User: How does this nanobody sit on its target, a YopX domain-containing protein from Oceanirhabdus?

Target: MRTEYWKGCFISEGLKDPTILNKYKCFKFKLTKDNLPLDDKGTVGRWHMFWIEVPYSDFEIFKDNMRYNWYGHFWKDNTIVAIFEGRKFEIDKNDRNTWKEAIEFGKSQNILEEQLDFLTE

Starting nanobody: QVQLVESGGGSVQAGGSLRLSCAASGSTISRYTMAWFRQAPGKGREGVAVIVYYEEYADAVKGRFTISQDNAKNTLYLQMNSLKPEDTAMYYCAASKQRPIYFPSLSPEEYDYWGQGTQVTVSS

Co-folded model of the target and the binder:
Amino acid sequence: MRTEYWKGCFISEGLKDPTILNKYKCFKFKLTKDNLPLDDKGTVGRWHMFWIEVPYSDFEIFKDNMRYNWYGHFWKDNTIVAIFEGRKFEIDKNDRNTWKEAIEFGKSQNILEEQLDFLTE
Amino acid sequence: QVQLVESGGGSVQAGGSLRLSCAASGSTISRYTMAWFRQAPGKGREGVAVIVYYEEYADAVKGRFTISQDNAKNTLYLQMNSLKPEDTAMYYCAASKQRPIYFPSLSPEEYDYWGQGTQVTVSS
């Protein structure tokens, strides 16, 4: 059976154990500005953003490791999988009706709607 | 609401450097996604660089241009190094109320406020 890898983006500050990122190829990394205004997470400082390649079978690891108030997402072709603490949502990149449940759940996790953008490359 | 005024344009020989400034008033730039766009004669307006949570660049300028902002001065900058004749264009400062985290946009349709532009001319 051939393993299929998905691309994803996660912020290590949003993971209970960020060392899970060490298992995967990282193809893009960004360090946010250190002068960001305080937001709903109460932080001023830096987020470590990782774009990684992860097999679908490992998505449960991320779902189980996501902190409350945070999310990340995976994508392959037109499919996006949004990952929250204890929940994941499969959505269609080209059909915004499929996004509604994930956005409502993210808002219930105290995530600002403007931050729930699930954008892909 | 926010007003944007570019400065620092001019003429320079290929290989040279320029630093563009965009002074903002009426609101603080920290509330926006800030970007630089450019428009060469006969072409559409194209994204150059964007900054929100982090910076992104168009492929044509990566490694040569640096976008930055100074919130205390309410000013956006574009440091342009190793300039080429194909960088000749009118450069515009732009702001968007949307603040995307993962893939900030270089599409002009996403930007709400625009400056009047400053001309950059790079001669051979």

Advisor: It uses CDR2 and CDR3, with residues numbered sequentially along each chain rather than by an antibody scheme. CDR2 lies along the target's K28 to K33, making backbone hydrogen bonds and salt bridges. In CDR3, the binder's I101, Y102 and F103 cover a largely nonpolar patch that includes the target's W47, M49, W51 and W75. All structures and binding effects here are computed, not measured.

User: The binder's Y54, in CDR2, rests against the target's K30, M49 and W51. What does Y54→N do?

Advisor: It is predicted to weaken binding greatly, and the mutant has no reliable placement on the target. Asparagine is probably too short and polar to cover methionine and tryptophan as a ring does.

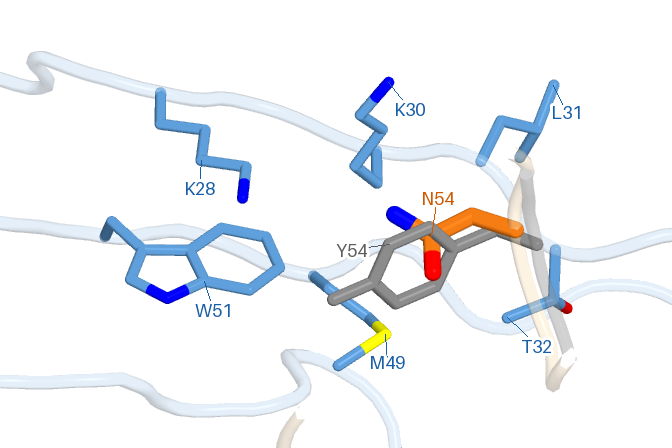
Y54→N overlaid on the starting pose near the target's K30, M49 and W51, with the old side chain gray, the new one orange and target residues blue. In every panel, a dashed line is a polar contact in that particular model; the text counts only contacts that most of the models share.

User: Neighboring Y53 pairs its backbone with the target's K33, packs against L36 and W47, and hydrogen-bonds to Q115. The binder's E56 forms salt bridges with the target's K28 and K30. What about Y53→M/E56→W?

Advisor: The pair is computed to be highly unfavorable, with no dependable binding mode. It removes both a ring and a charge that complements the target's lysines, and either loss could be responsible.

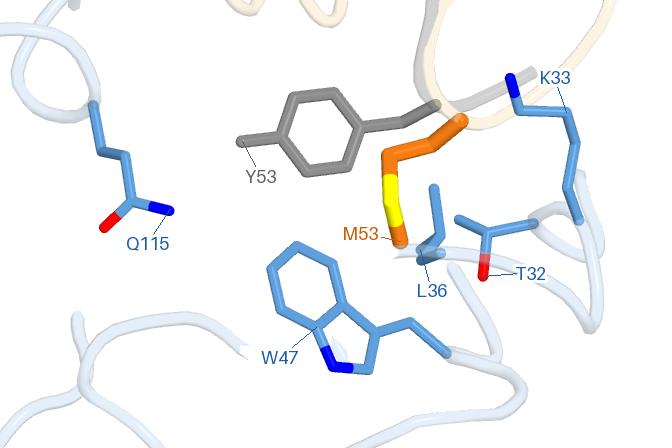
Y53→M overlaid on the starting pose beside the target's K33, L36, W47 and Q115.

User: And Y53→F/E55→Y? The binder's E55 hydrogen-bonds through its backbone to the target's K30.

Advisor: Binding is predicted to weaken sharply, and the arrangement becomes uncertain. Phenylalanine lacks the hydroxyl that probably reaches the target's Q115, but a bulky ring replacing an acid near lysines could also be the cause.

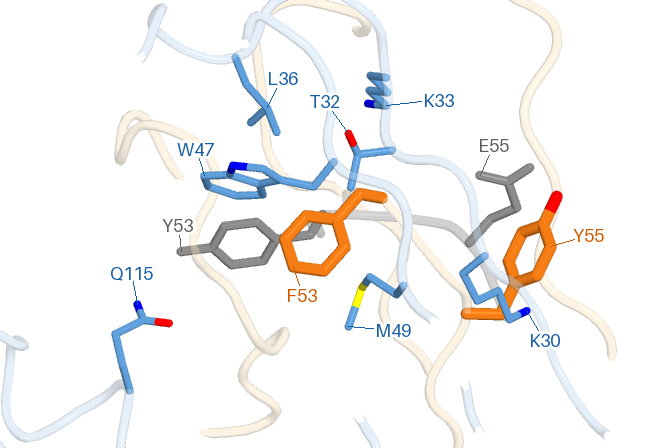
Y53→F/E55→Y with the target's K30, K33, W47 and Q115.

User: The binder's V52 makes a backbone hydrogen bond to the target's K33. How does V52→I/Y54→V fare?

Advisor: It is computed to be very unfavorable, and no trustworthy complex emerges. Valine is nonpolar but may lack the reach of Y54, though the effect of V52→I cannot be separated out.

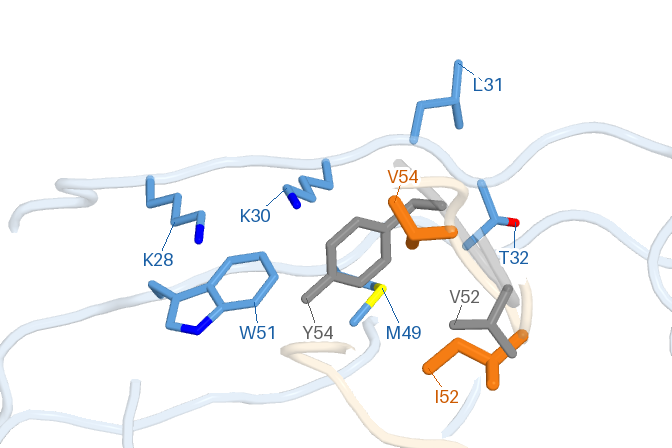
V52→I/Y54→V near the target's K30, T32, M49 and W51.

User: What if Y53→H alone changes the ring that meets the target's L36, W47 and Q115?

Advisor: That is predicted to weaken binding severely, leaving the docking unresolved. Histidine is smaller and more polar, so it probably cannot both fill the nonpolar space and reach the hydrogen-bond partner.

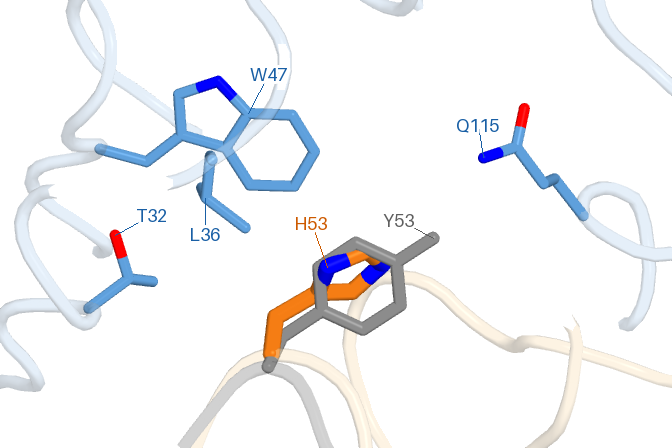
Y53→H beside the target's T32, L36, W47 and Q115.

User: In CDR3, Y102 packs against the target's C9, M49, Y71 and H73 and hydrogen-bonds to the backbone of Y71. What happens with Y53→V/Y102→L?

Advisor: The result is computed to be strongly unfavorable, without a credible pose. Both loops trade a flat ring for a smaller branched side chain, which likely costs packing, but their shares are unknown.

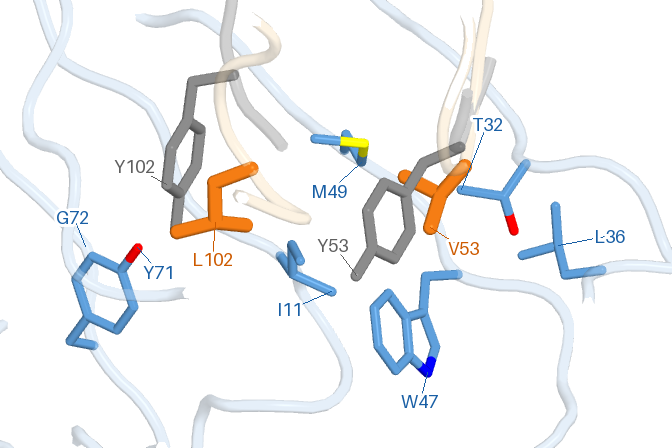
Y53→V/Y102→L among the target's I11, L36, W47, M49 and Y71.

User: The binder's F103 lies against the target's W51, W75, L119, T120 and E121. What does F103→M do?

Advisor: It is predicted to leave binding about unchanged. Methionine keeps only the contact with the target's T120. Elsewhere, the binder's Y53 touches the target's D40, R99 forms a salt bridge with that aspartate, and P100 meets the target's D117. These gains may offset the lost packing. The starting design remains the current lead.

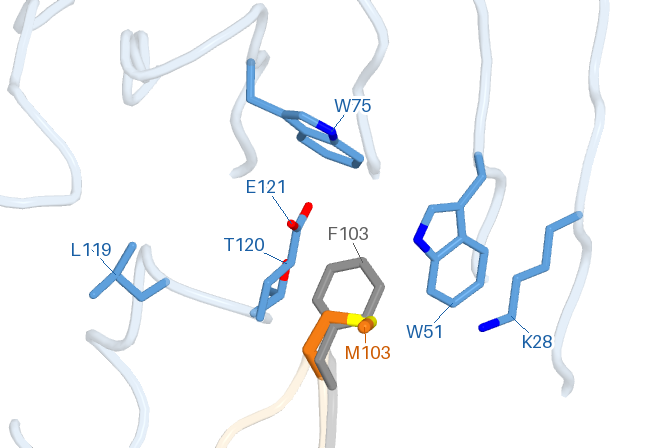
F103→M with the target's W51, W75, L119, T120 and E121.

User: How about Y102→R, replacing the ring that sits by the target's C9, M49, Y71 and H73?

Advisor: This mutation is predicted to weaken binding. Arginine still touches the target's C9, M49 and Y71, keeps the hydrogen bond, and exchanges H73 for I11. The binder's R99 and I101 gain backbone hydrogen bonds to the target's Q115, and Y53 meets its T32, but Y53 and Y54 lose the target's W47 and W51, respectively. A long, charged side chain seems to fit here at the expense of aromatic packing nearby.

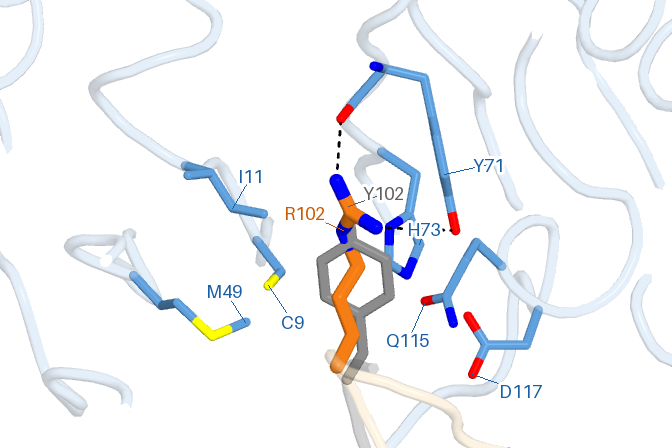
Y102→R beside the target's C9, I11, M49, Y71 and H73.

User: And Y53→R, where the tyrosine meets the target's L36 and W47?

Advisor: It is computed to be highly unfavorable, with no clear placement. Although the target's D40 is nearby, arginine probably substitutes poorly for a ring against leucine and tryptophan.

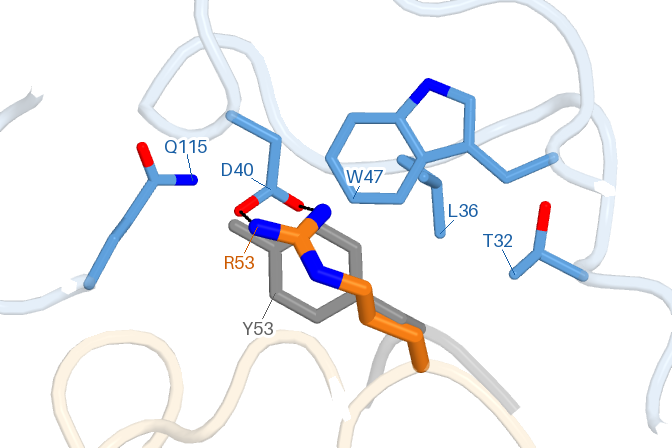
Y53→R near the target's L36, D40, W47 and Q115.

User: The binder's Y54 and Y102 both touch the target's M49. What comes of Y54→G/Y102→N?

Advisor: The combination is predicted to weaken binding drastically, and the complex is poorly defined. Glycine has no side chain and asparagine a small polar one, so either could leave this nonpolar surface uncovered.

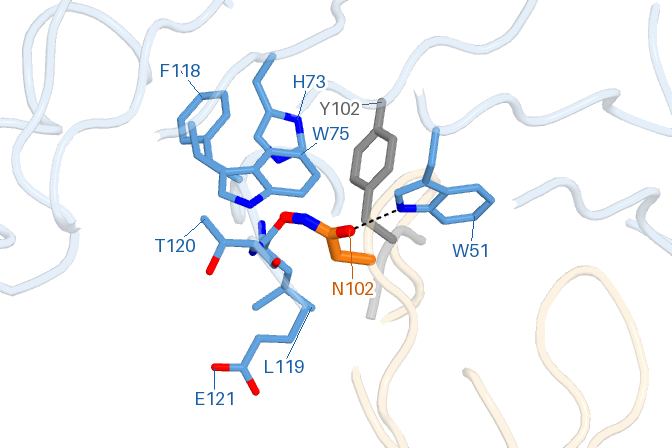
Y102→N with the target's W51, H73, W75 and L119.

User: Glutamine is longer than asparagine. How does Y54→Q do against the target's K30, M49 and W51?

Advisor: It is computed to be very unfavorable, again without a reliable pose. Extra length apparently cannot replace a broad aromatic face.

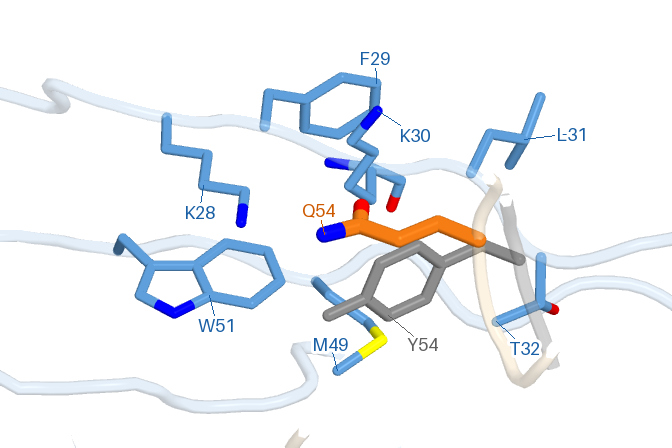
Y54→Q overlaid on the starting pose near the target's K30, M49 and W51.

User: What about Y102→D, in place of the ring next to the target's M49, Y71 and H73?

Advisor: Binding is predicted to weaken greatly, and no convincing arrangement appears. A short carboxylate is costly to bury, and the target's nearby D117 may repel it.

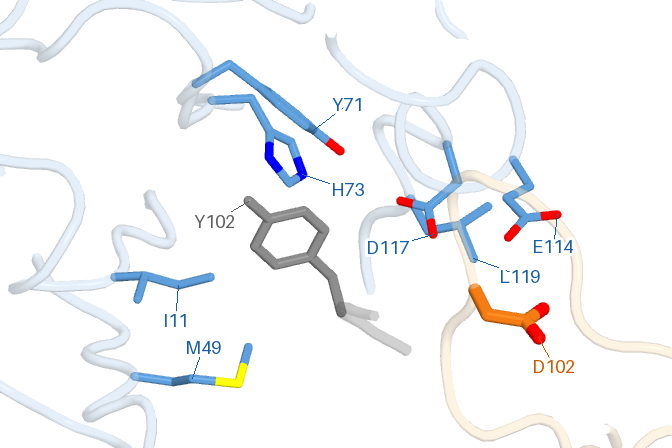
Y102→D overlaid on the starting pose near the target's M49, Y71, H73 and D117.

User: Y54 touches the target's K30, with K28 close by. What does an acid do there, in Y54→D?

Advisor: It is computed to be strongly unfavorable, leaving the binding mode in doubt. Any attraction to the lysines apparently fails to repay the lost packing on the target's M49 and W51. The starting design is still the current lead.

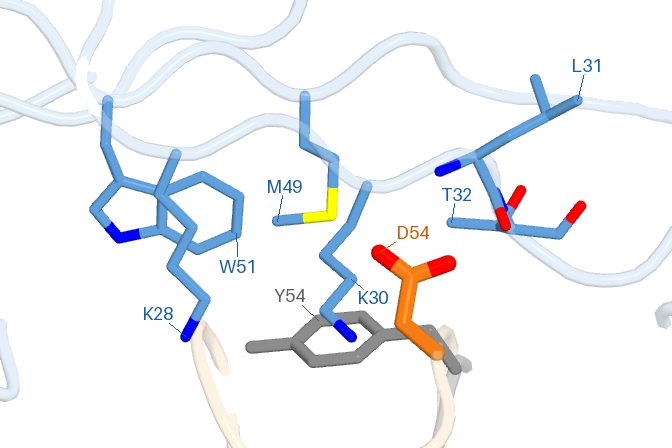
Y54→D overlaid on the starting pose beside the target's K28, K30, M49 and W51.

User: The binder's K97, in CDR3, has no steady contact with the target. What does K97→R do?

Advisor: It is predicted to strengthen binding, and this mutant becomes the current lead. The arginine only grazes the target's E114. However, the binder's R99 now pairs backbones with E114, Y102 reaches the target's F10, and Y53 meets its T32, while the binder's E55 loses its hydrogen bond to the target's K30. Direct contacts do not explain the gain, which may come from a shift in how CDR3 sits.

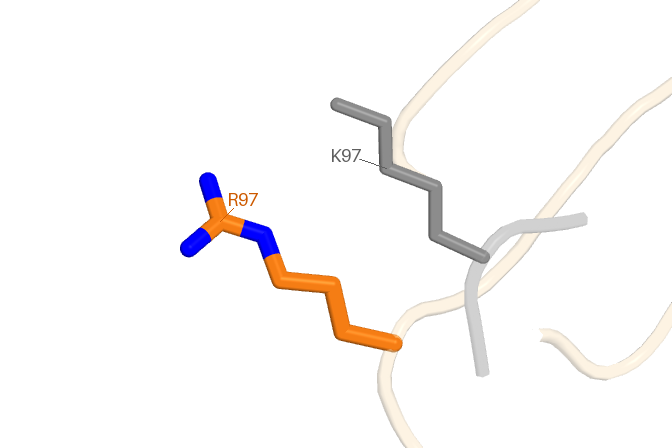
K97→R, with no target residue close enough to be drawn.

User: With R97 just brushing the target's E114, what happens on R97→N?

Advisor: The mutation is computed to be roughly neutral, so the current lead keeps R97. Asparagine also skims the target's E114, and the binder's Y53 loses touch with the target's T32. Positive charge thus seems unnecessary at this position.

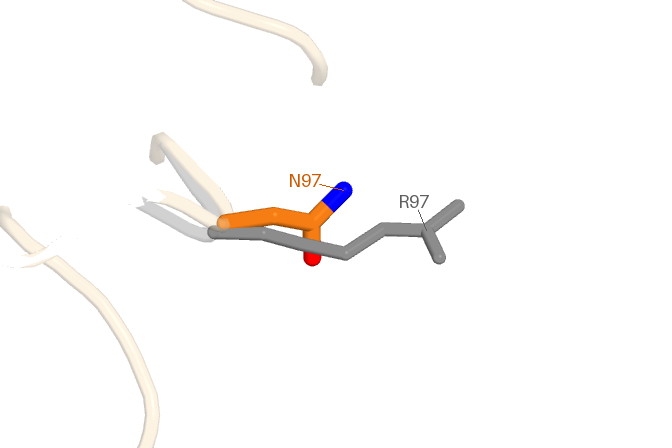
R97→N, with no target residue near enough to appear.

User: In the current lead, Q98 lightly touches the target's E113 and E114. The binder's Y102 contacts the target's C9, F10, I11, M49, W51, Y71, G72 and H73, hydrogen-bonding to the backbones of I11 and Y71. What about Q98→R/Y102→F?

Advisor: Together they are predicted to strengthen binding, and both are carried forward. R98 forms a salt bridge with the target's D117. F102 keeps the target's C9, F10, I11, M49 and W51, but loses the hydrogen bonds and the contacts with Y71 to H73. The binder's framework Q69 gains a hydrogen bond to the target's K33, while Y53 leaves its T32. The new charge pair may help, and a plain ring may suit the nonpolar patch, but neither mutation is tested alone.

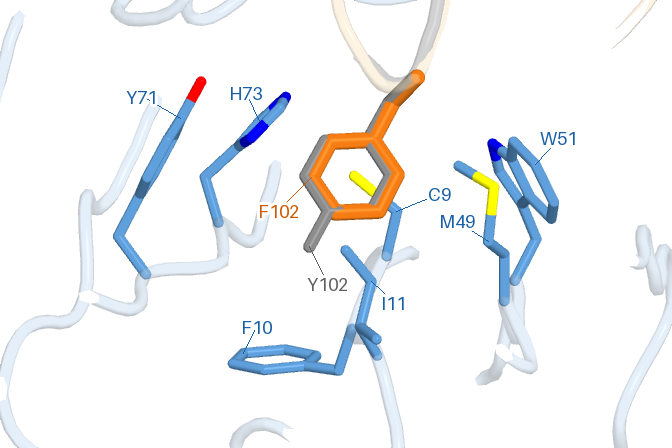
Y102→F among the target's C9, F10, I11, M49 and W51.

User: Which design comes out best overall?

Advisor: The one carrying K97→R/Q98→R/Y102→F. It is predicted to bind far more strongly than the start, with a confidently modelled interface.

Final nanobody: QVQLVESGGGSVQAGGSLRLSCAASGSTISRYTMAWFRQAPGKGREGVAVIVYYEEYADAVKGRFTISQDNAKNTLYLQMNSLKPEDTAMYYCAASRRRPIFFPSLSPEEYDYWGQGTQVTVSS

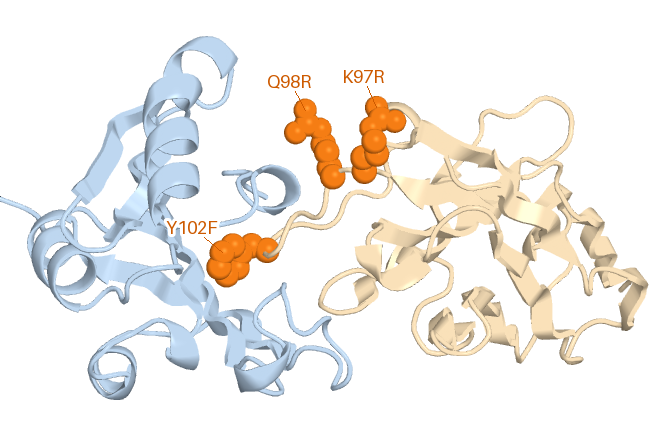
The whole final complex, with the target pale blue, the binder pale orange and side chains that differ from the start as orange spheres.

User: What does this target want from a binder?

Advisor: The predictions favor aromatic rings on its nonpolar surface. In CDR2, that means Y53 against the target's L36 and W47, hydrogen-bonding to D40 and Q115, and Y54 over the target's K30, M49 and W51. Backbone hydrogen bonds to the target's K33 accompany them. In CDR3, they favor phenylalanine or tyrosine at 102, beside I101 on the target's W47. Position 103 accepts methionine as well as phenylalanine, and 97 does about equally well with arginine or asparagine.

Around this core, the best model matches charges: the binder's R31, R98 and R99 pair with the target's D39, D117 and D40, respectively, and the binder's E56 with the target's K28. None of these pairs is tested in isolation.

The predictions argue against histidine or arginine at 53, smaller polar or acidic residues at 54, and either charge at 102, especially aspartate. Aliphatic replacements for these rings also fare badly, though they appear only alongside other mutations.